A minibinder for a bacterial SH3b domain-containing protein

The target, an SH3b domain-containing protein from Betaproteobacteria, had this sequence: MRVARPAAPGGARTTHGATQRRTAVTPALGAGVGGWAAKLAAVLWGLTLLAAPAWALEFRSVAGDGAVLFDAPSLKARPLYLIARGTPVEAVVSLEGWVKVRDASGELAWIERKALAEKRMLIVTARVAAVRVQADTGAPLAFEAEKDVLLELVEAGPPGWARVRHRDGQAGFVRVDQVWGL

The starting minibinder, 68 residues long, had this one: MLKFLVSKYPEVFEKGLHPEVLKIFREIQKEYDELEKKLGPEKAEKYIEKLKEKFDKSMEKLVKKINQ

All the structures and binding effects described here were predicted by computation, and none was measured.

The site centred on a target strand running from Leu80 to Ile83, with which the binder's first residues paired through backbone hydrogen bonds. The binder's second helix lay across target Leu82 and reached the charged Asp65 and Arg167. The following loop and third helix approached an acidic stretch around target Glu144 and Glu146. Each design was made from, and compared with, the best so far, called the incumbent.

The first design carried H18R, at a second-helix histidine with no steady target contact. Predicted binding moved upward, and this design became the incumbent. The arginine found no steady partner either. Elsewhere, binder Leu17 gained contact with target Leu82, and binder Lys3 lost its salt bridge to target Glu107. These contacts did not clearly explain the gain.

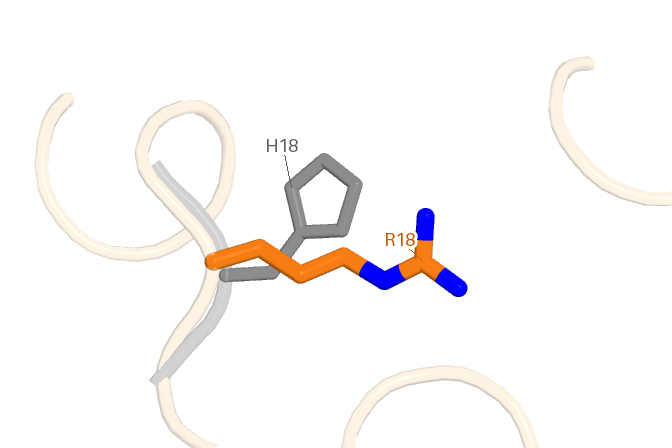
H18R is shown with the old side chain gray and the new one orange; target residues, otherwise blue, are too distant to appear. In every panel, a dashed line is a polar contact in that particular model; some don't hold up in repeat predictions, and the text doesn't count them.

R26Q replaced a second-helix arginine that lay against target Asp65 and formed a salt bridge with it. The swap was predicted to leave an about equally good binder, so the incumbent stayed. Gln26 still touched Asp65 and hydrogen-bonded to it, suggesting that a neutral polar partner could stand in for the charged one.

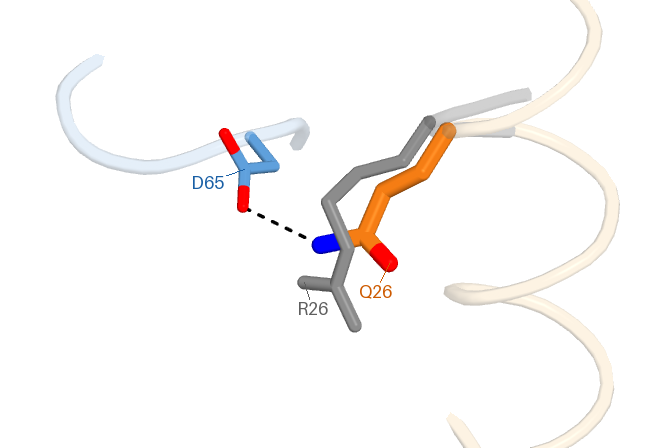
R26Q is shown beside target Asp65.

The next design combined L22V, at a second-helix leucine touching target Asp65, with E42W, at a loop glutamate resting on target Glu146 and close to Glu144. Modelled binding held about level, and neither substitution was kept. Val22 still touched Asp65, while Trp42 lay against target Val128, Glu144 and Glu146 without the like charge. Binder Leu17, however, lost target Val68 and Leu82, so gains and losses may have cancelled.

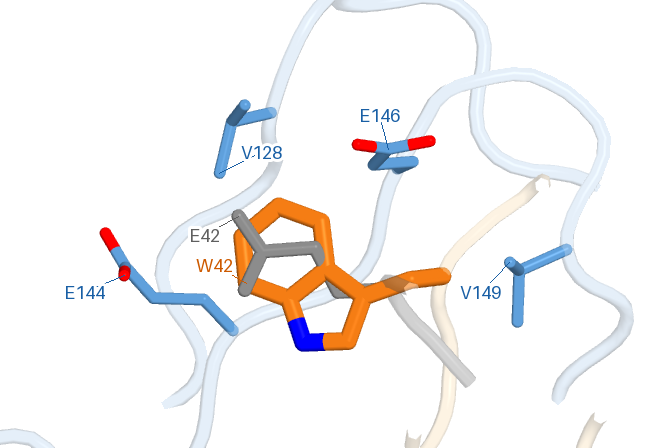
E42W is shown with target Val128, Glu144, Glu146 and Val149.

K3R changed a lysine in the binder's strand that lay over target Tyr81 and Ile83 and paired with Asp103. Computed affinity was similar, and the lysine stayed. Arg3 preserved those contacts and added a salt bridge to target Glu107. Either long, positive side chain seemed to suit this mix of hydrophobic surface and acidic groups.

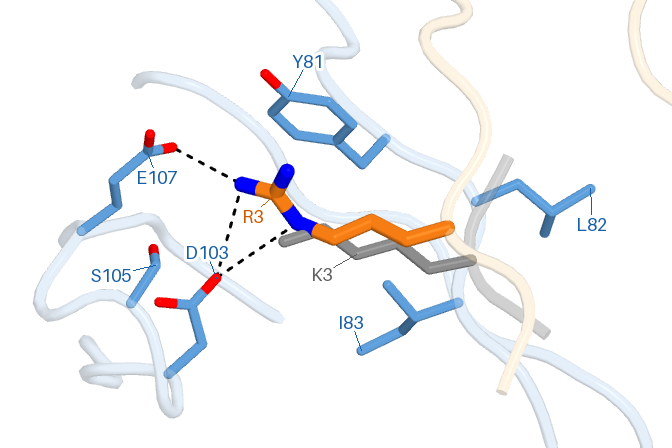
K3R is shown among target residues including Tyr81, Ile83, Asp103 and Glu107.

G16Y put an aromatic ring on a loop position where glycine had only grazed target Leu75. Binding was predicted to persist essentially unchanged, and the substitution was dropped. Tyr16 made no steady target contact. Binder Arg18 gained a hydrogen bond to the backbone of target Leu75, while binder Leu17 lost target Val68 and Leu82. The extra bulk apparently just redistributed contacts.

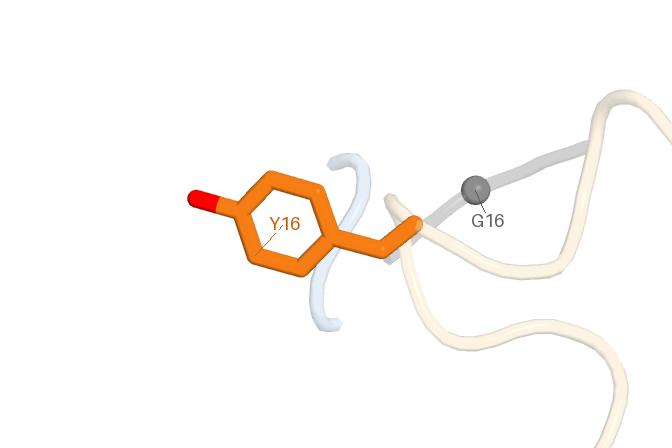
G16Y is shown with the old binder laid onto the new pose and no target residue near enough to draw.

D33E and E45Q came together. In the binder's second helix, Asp33 had a salt bridge to target Arg167; in its third, Glu45 touched target Val149. Per the model, binding rose, and both substitutions entered the incumbent. The longer Glu33 bridged to target Arg85 as well as Arg167. Gln45 lay against target Glu146 and Val149 and hydrogen-bonded to the backbone of Lys147, and binder Gln29 gained contacts with target Ala84 and Arg85. More reach toward the arginines and a neutral amide beside an acidic stretch were both plausible benefits, but neither substitution was tested alone.

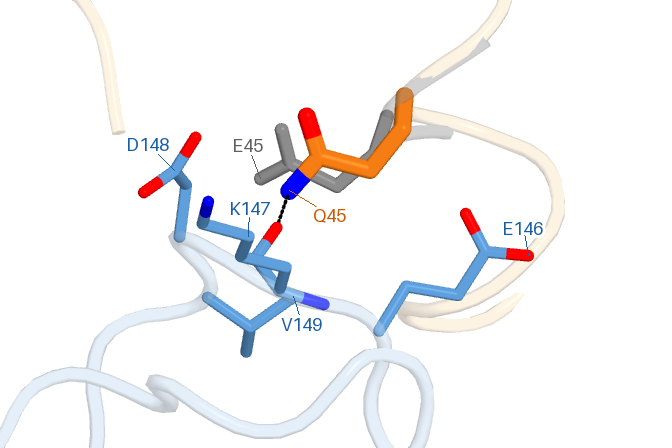
E45Q is shown with target Glu146, Lys147, Asp148 and Val149.

L22M exchanged the leucine touching target Asp65 for a longer, unbranched side chain. The swap gave a stronger predicted binder and was carried forward. Met22 settled against target Leu82, as did binder Val6, although binder Leu17 lost its contacts with that residue and target Val68. Binder Ser7 extended the backbone pairing at target Leu80, and binder Arg18 formed a salt bridge with target Glu112. Methionine probably helped by reaching a hydrophobic surface that neither leucine nor valine had engaged from this position.

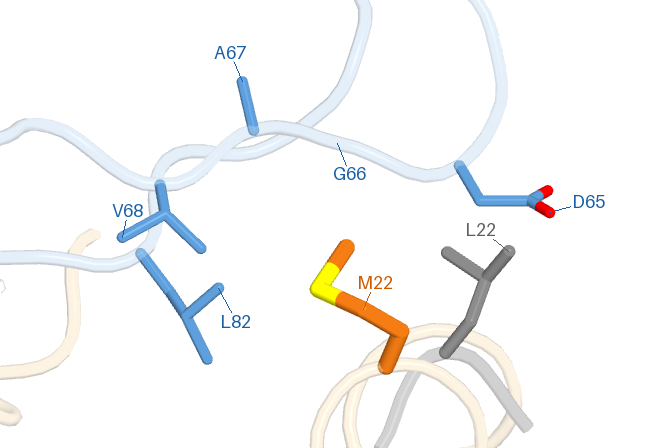
L22M is shown with target Asp65, Gly66, Ala67, Val68 and Leu82.

V6R was paired with R26L. Binder Val6, just past the strand, nestled against target Pro79 through Leu82 and made a backbone hydrogen bond with Leu80; binder Arg26 paired with target Asp65. Predicted binding worsened sharply, and the design was discarded. The binder could not be placed reliably, so there were no new contacts to read. A large charged group in a hydrophobic spot may have disturbed the strand pairing, and leucine could not give Asp65 the polar partner that arginine and glutamine had. The two effects could not be separated.

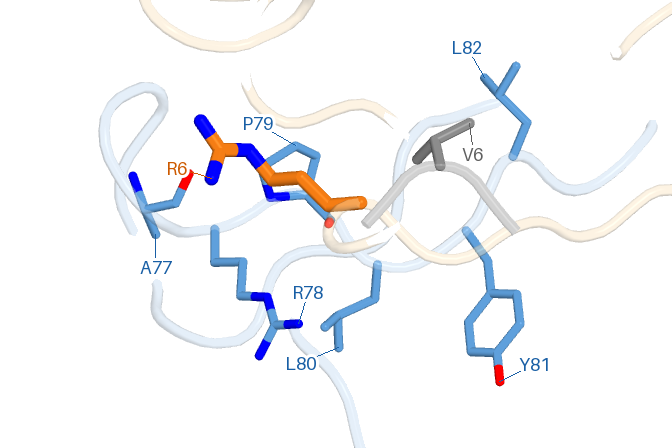
V6R is shown on the earlier design's pose, beside target Ala77 through Leu82.

F4Y and K37P altered a strand residue that bonded through its backbone to target Leu82 and a lysine, late in the second helix, that touched target Arg167. Binding was predicted to deteriorate, and the incumbent stood. Tyr4 kept the backbone bond, while Pro37 met target His166 and Asp168. Binder Glu33 lost its salt bridge to target Arg167, binder Glu36 lost its packing there, and binder Pro41 left target Phe143. Proline, which lacks a backbone hydrogen-bond donor, may have distorted the helix, though a cost from the tyrosine was not excluded.

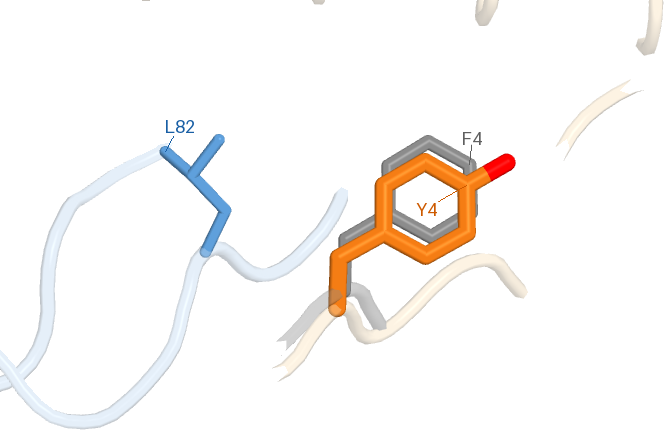
F4Y is shown beside target Leu82.

M1I and K3D both fell at the binder's amino terminus. Met1 sat among target Thr87, Ile123 and Leu150, with a backbone bond to Asp148. Lys3 covered target Tyr81 and Ile83 and by now paired with Glu107 as well as Asp103. Modelled binding moved steeply downward, and neither substitution survived. No trustworthy bound arrangement emerged. Aspartate would have faced acidic residues where lysine and arginine had fitted, making repulsion a likely cause, but branched isoleucine might also have fitted poorly in place of methionine.

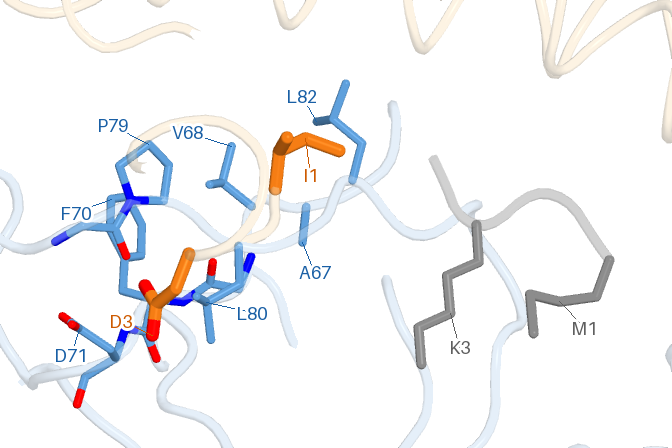
K3D and M1I are shown on the earlier design's pose, with target residues including Val68, Phe70, Pro79, Leu80 and Leu82.

R18Q removed the binder arginine that had come to pair with target Glu112. The result was expected to bind about equally well, and arginine was retained. Gln18 touched target Val68 instead. Either the salt bridge contributed little, or the new contact made up for it.

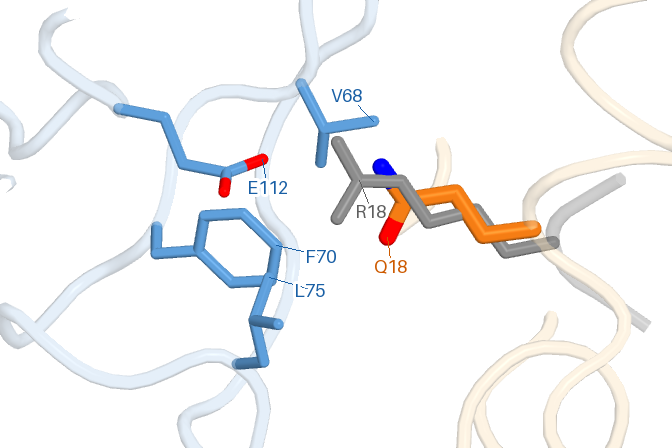
R18Q is shown with target Val68, Phe70, Leu75 and Glu112.

E42V revisited the binder's loop glutamate, which now touched target Glu144 and remained near Glu146. Predicted binding held, and the incumbent was unchanged. Val42 lay against both target glutamates with no charge to repel them. As with the earlier tryptophan, no clear benefit followed, which suggested that the repulsion cost little.

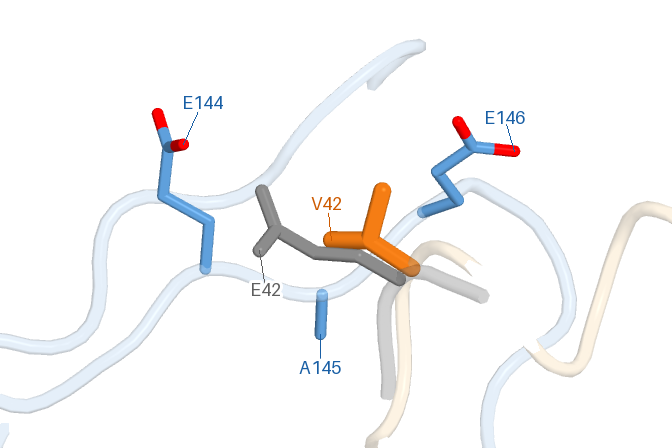
E42V is shown with target Glu144, Ala145 and Glu146.

V21A trimmed a second-helix valine that only brushed target Leu82. Computed affinity was much the same, and valine stayed. Ala21 made equally marginal contact, so this side chain probably contributed little to the interface.

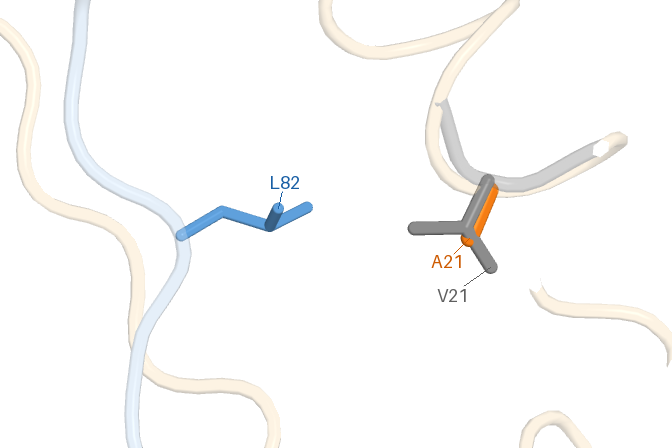
V21A is shown beside target Leu82.

M22N put a short, polar amide in place of the methionine resting on target Leu82. Binding was predicted to deteriorate greatly, and the substitution was rejected. The binder adopted a different pose, with Asn22 touching target Tyr81 and hydrogen-bonding to the backbone of Leu82. Leucine, valine and methionine had all been accommodated here, so the loss of hydrophobic character was the likely cause, and the new hydrogen bond evidently did not compensate.

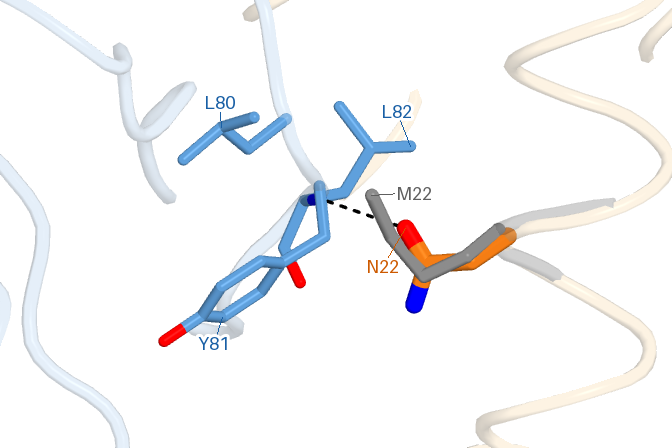
M22N is shown with target Leu80, Tyr81 and Leu82, the old binder laid onto the new pose.

Q29N shortened a second-helix glutamine that touched target Ala84 and hydrogen-bonded to the backbones of Asp65 and Arg85. In the model, binding moved neither clearly up nor down, and glutamine remained. Asn29 lost those bonds and only skimmed Ala84 and Arg85. The bonds may have been worth little overall, as often happens when water can satisfy the same groups.

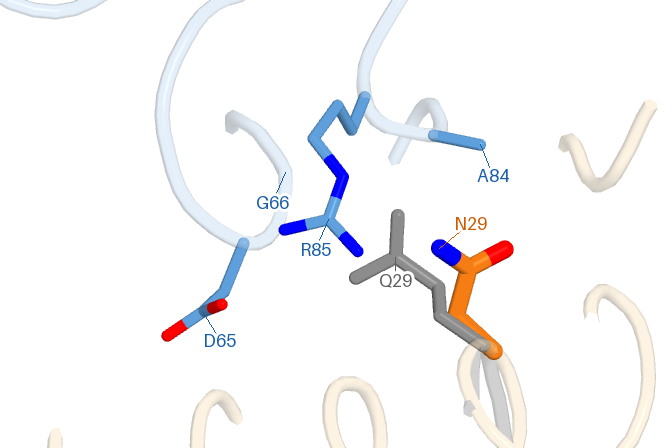
Q29N is shown with target Asp65, Gly66, Ala84 and Arg85.

Q45N shortened the third-helix glutamine that lay against target Glu146 and Val149 and bonded to the backbone of Lys147. The swap left a comparable predicted binder and was not adopted. Asn45 kept the hydrogen bond but gave up the packing, suggesting that the packing was dispensable.

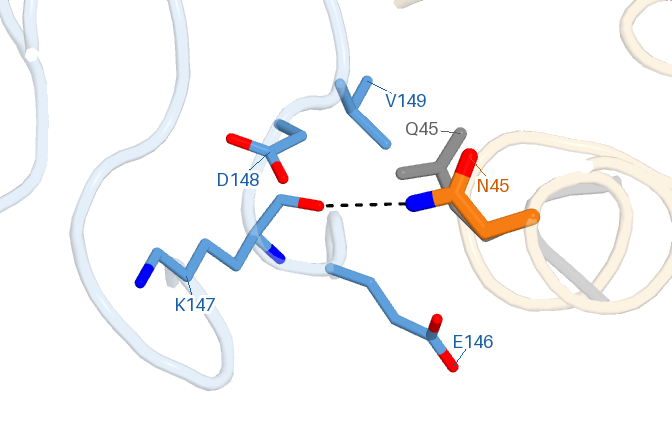
Q45N is shown with target Glu146, Lys147, Asp148 and Val149.

The best design overall carried H18R, L22M, D33E and E45Q. It was predicted to bind far better than the starting design, with a confidently modelled interface, and its sequence was: MLKFLVSKYPEVFEKGLRPEVMKIFREIQKEYEELEKKLGPEKAQKYIEKLKEKFDKSMEKLVKKINQ

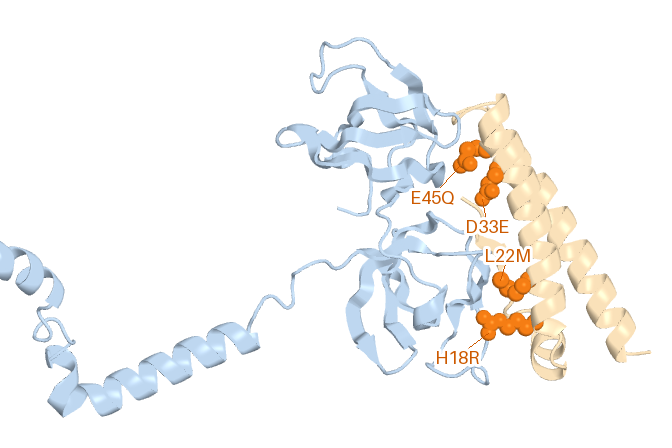
The final complex is shown with the target pale blue, the binder pale orange, and the side chains that differ from the start as orange spheres.

Taken together, the predictions favored a binder whose first residues paired, backbone to backbone, with target Leu80 through Ala84. Along that segment they favored keeping binder Met1 against target Thr87, Ile123 and Leu150, a lysine or arginine at binder position 3 facing target Asp103 and Glu107, and the compact, hydrophobic binder Val6 beside target Pro79. Target Leu82 was best covered by hydrophobic side chains, with methionine at binder position 22 joining binder Phe25 and Phe55, neither of which was varied.

Around that centre, the predictions favored arginine or glutamine at binder position 26 for target Asp65, and the combination of a glutamate at 33, reaching target Arg85 and Arg167, with a neutral amide at 45 for the backbone of target Lys147. At binder position 18, arginine was preferred to histidine, and glutamine later served about as well. Binder positions 16, 21, 29 and 42 tolerated the substitutions tried. The clearest thing to avoid was a short polar residue at position 22. An acid at 3, a bulky charge at 6 and a proline in the second helix also looked unfavorable, although each was seen only alongside another substitution.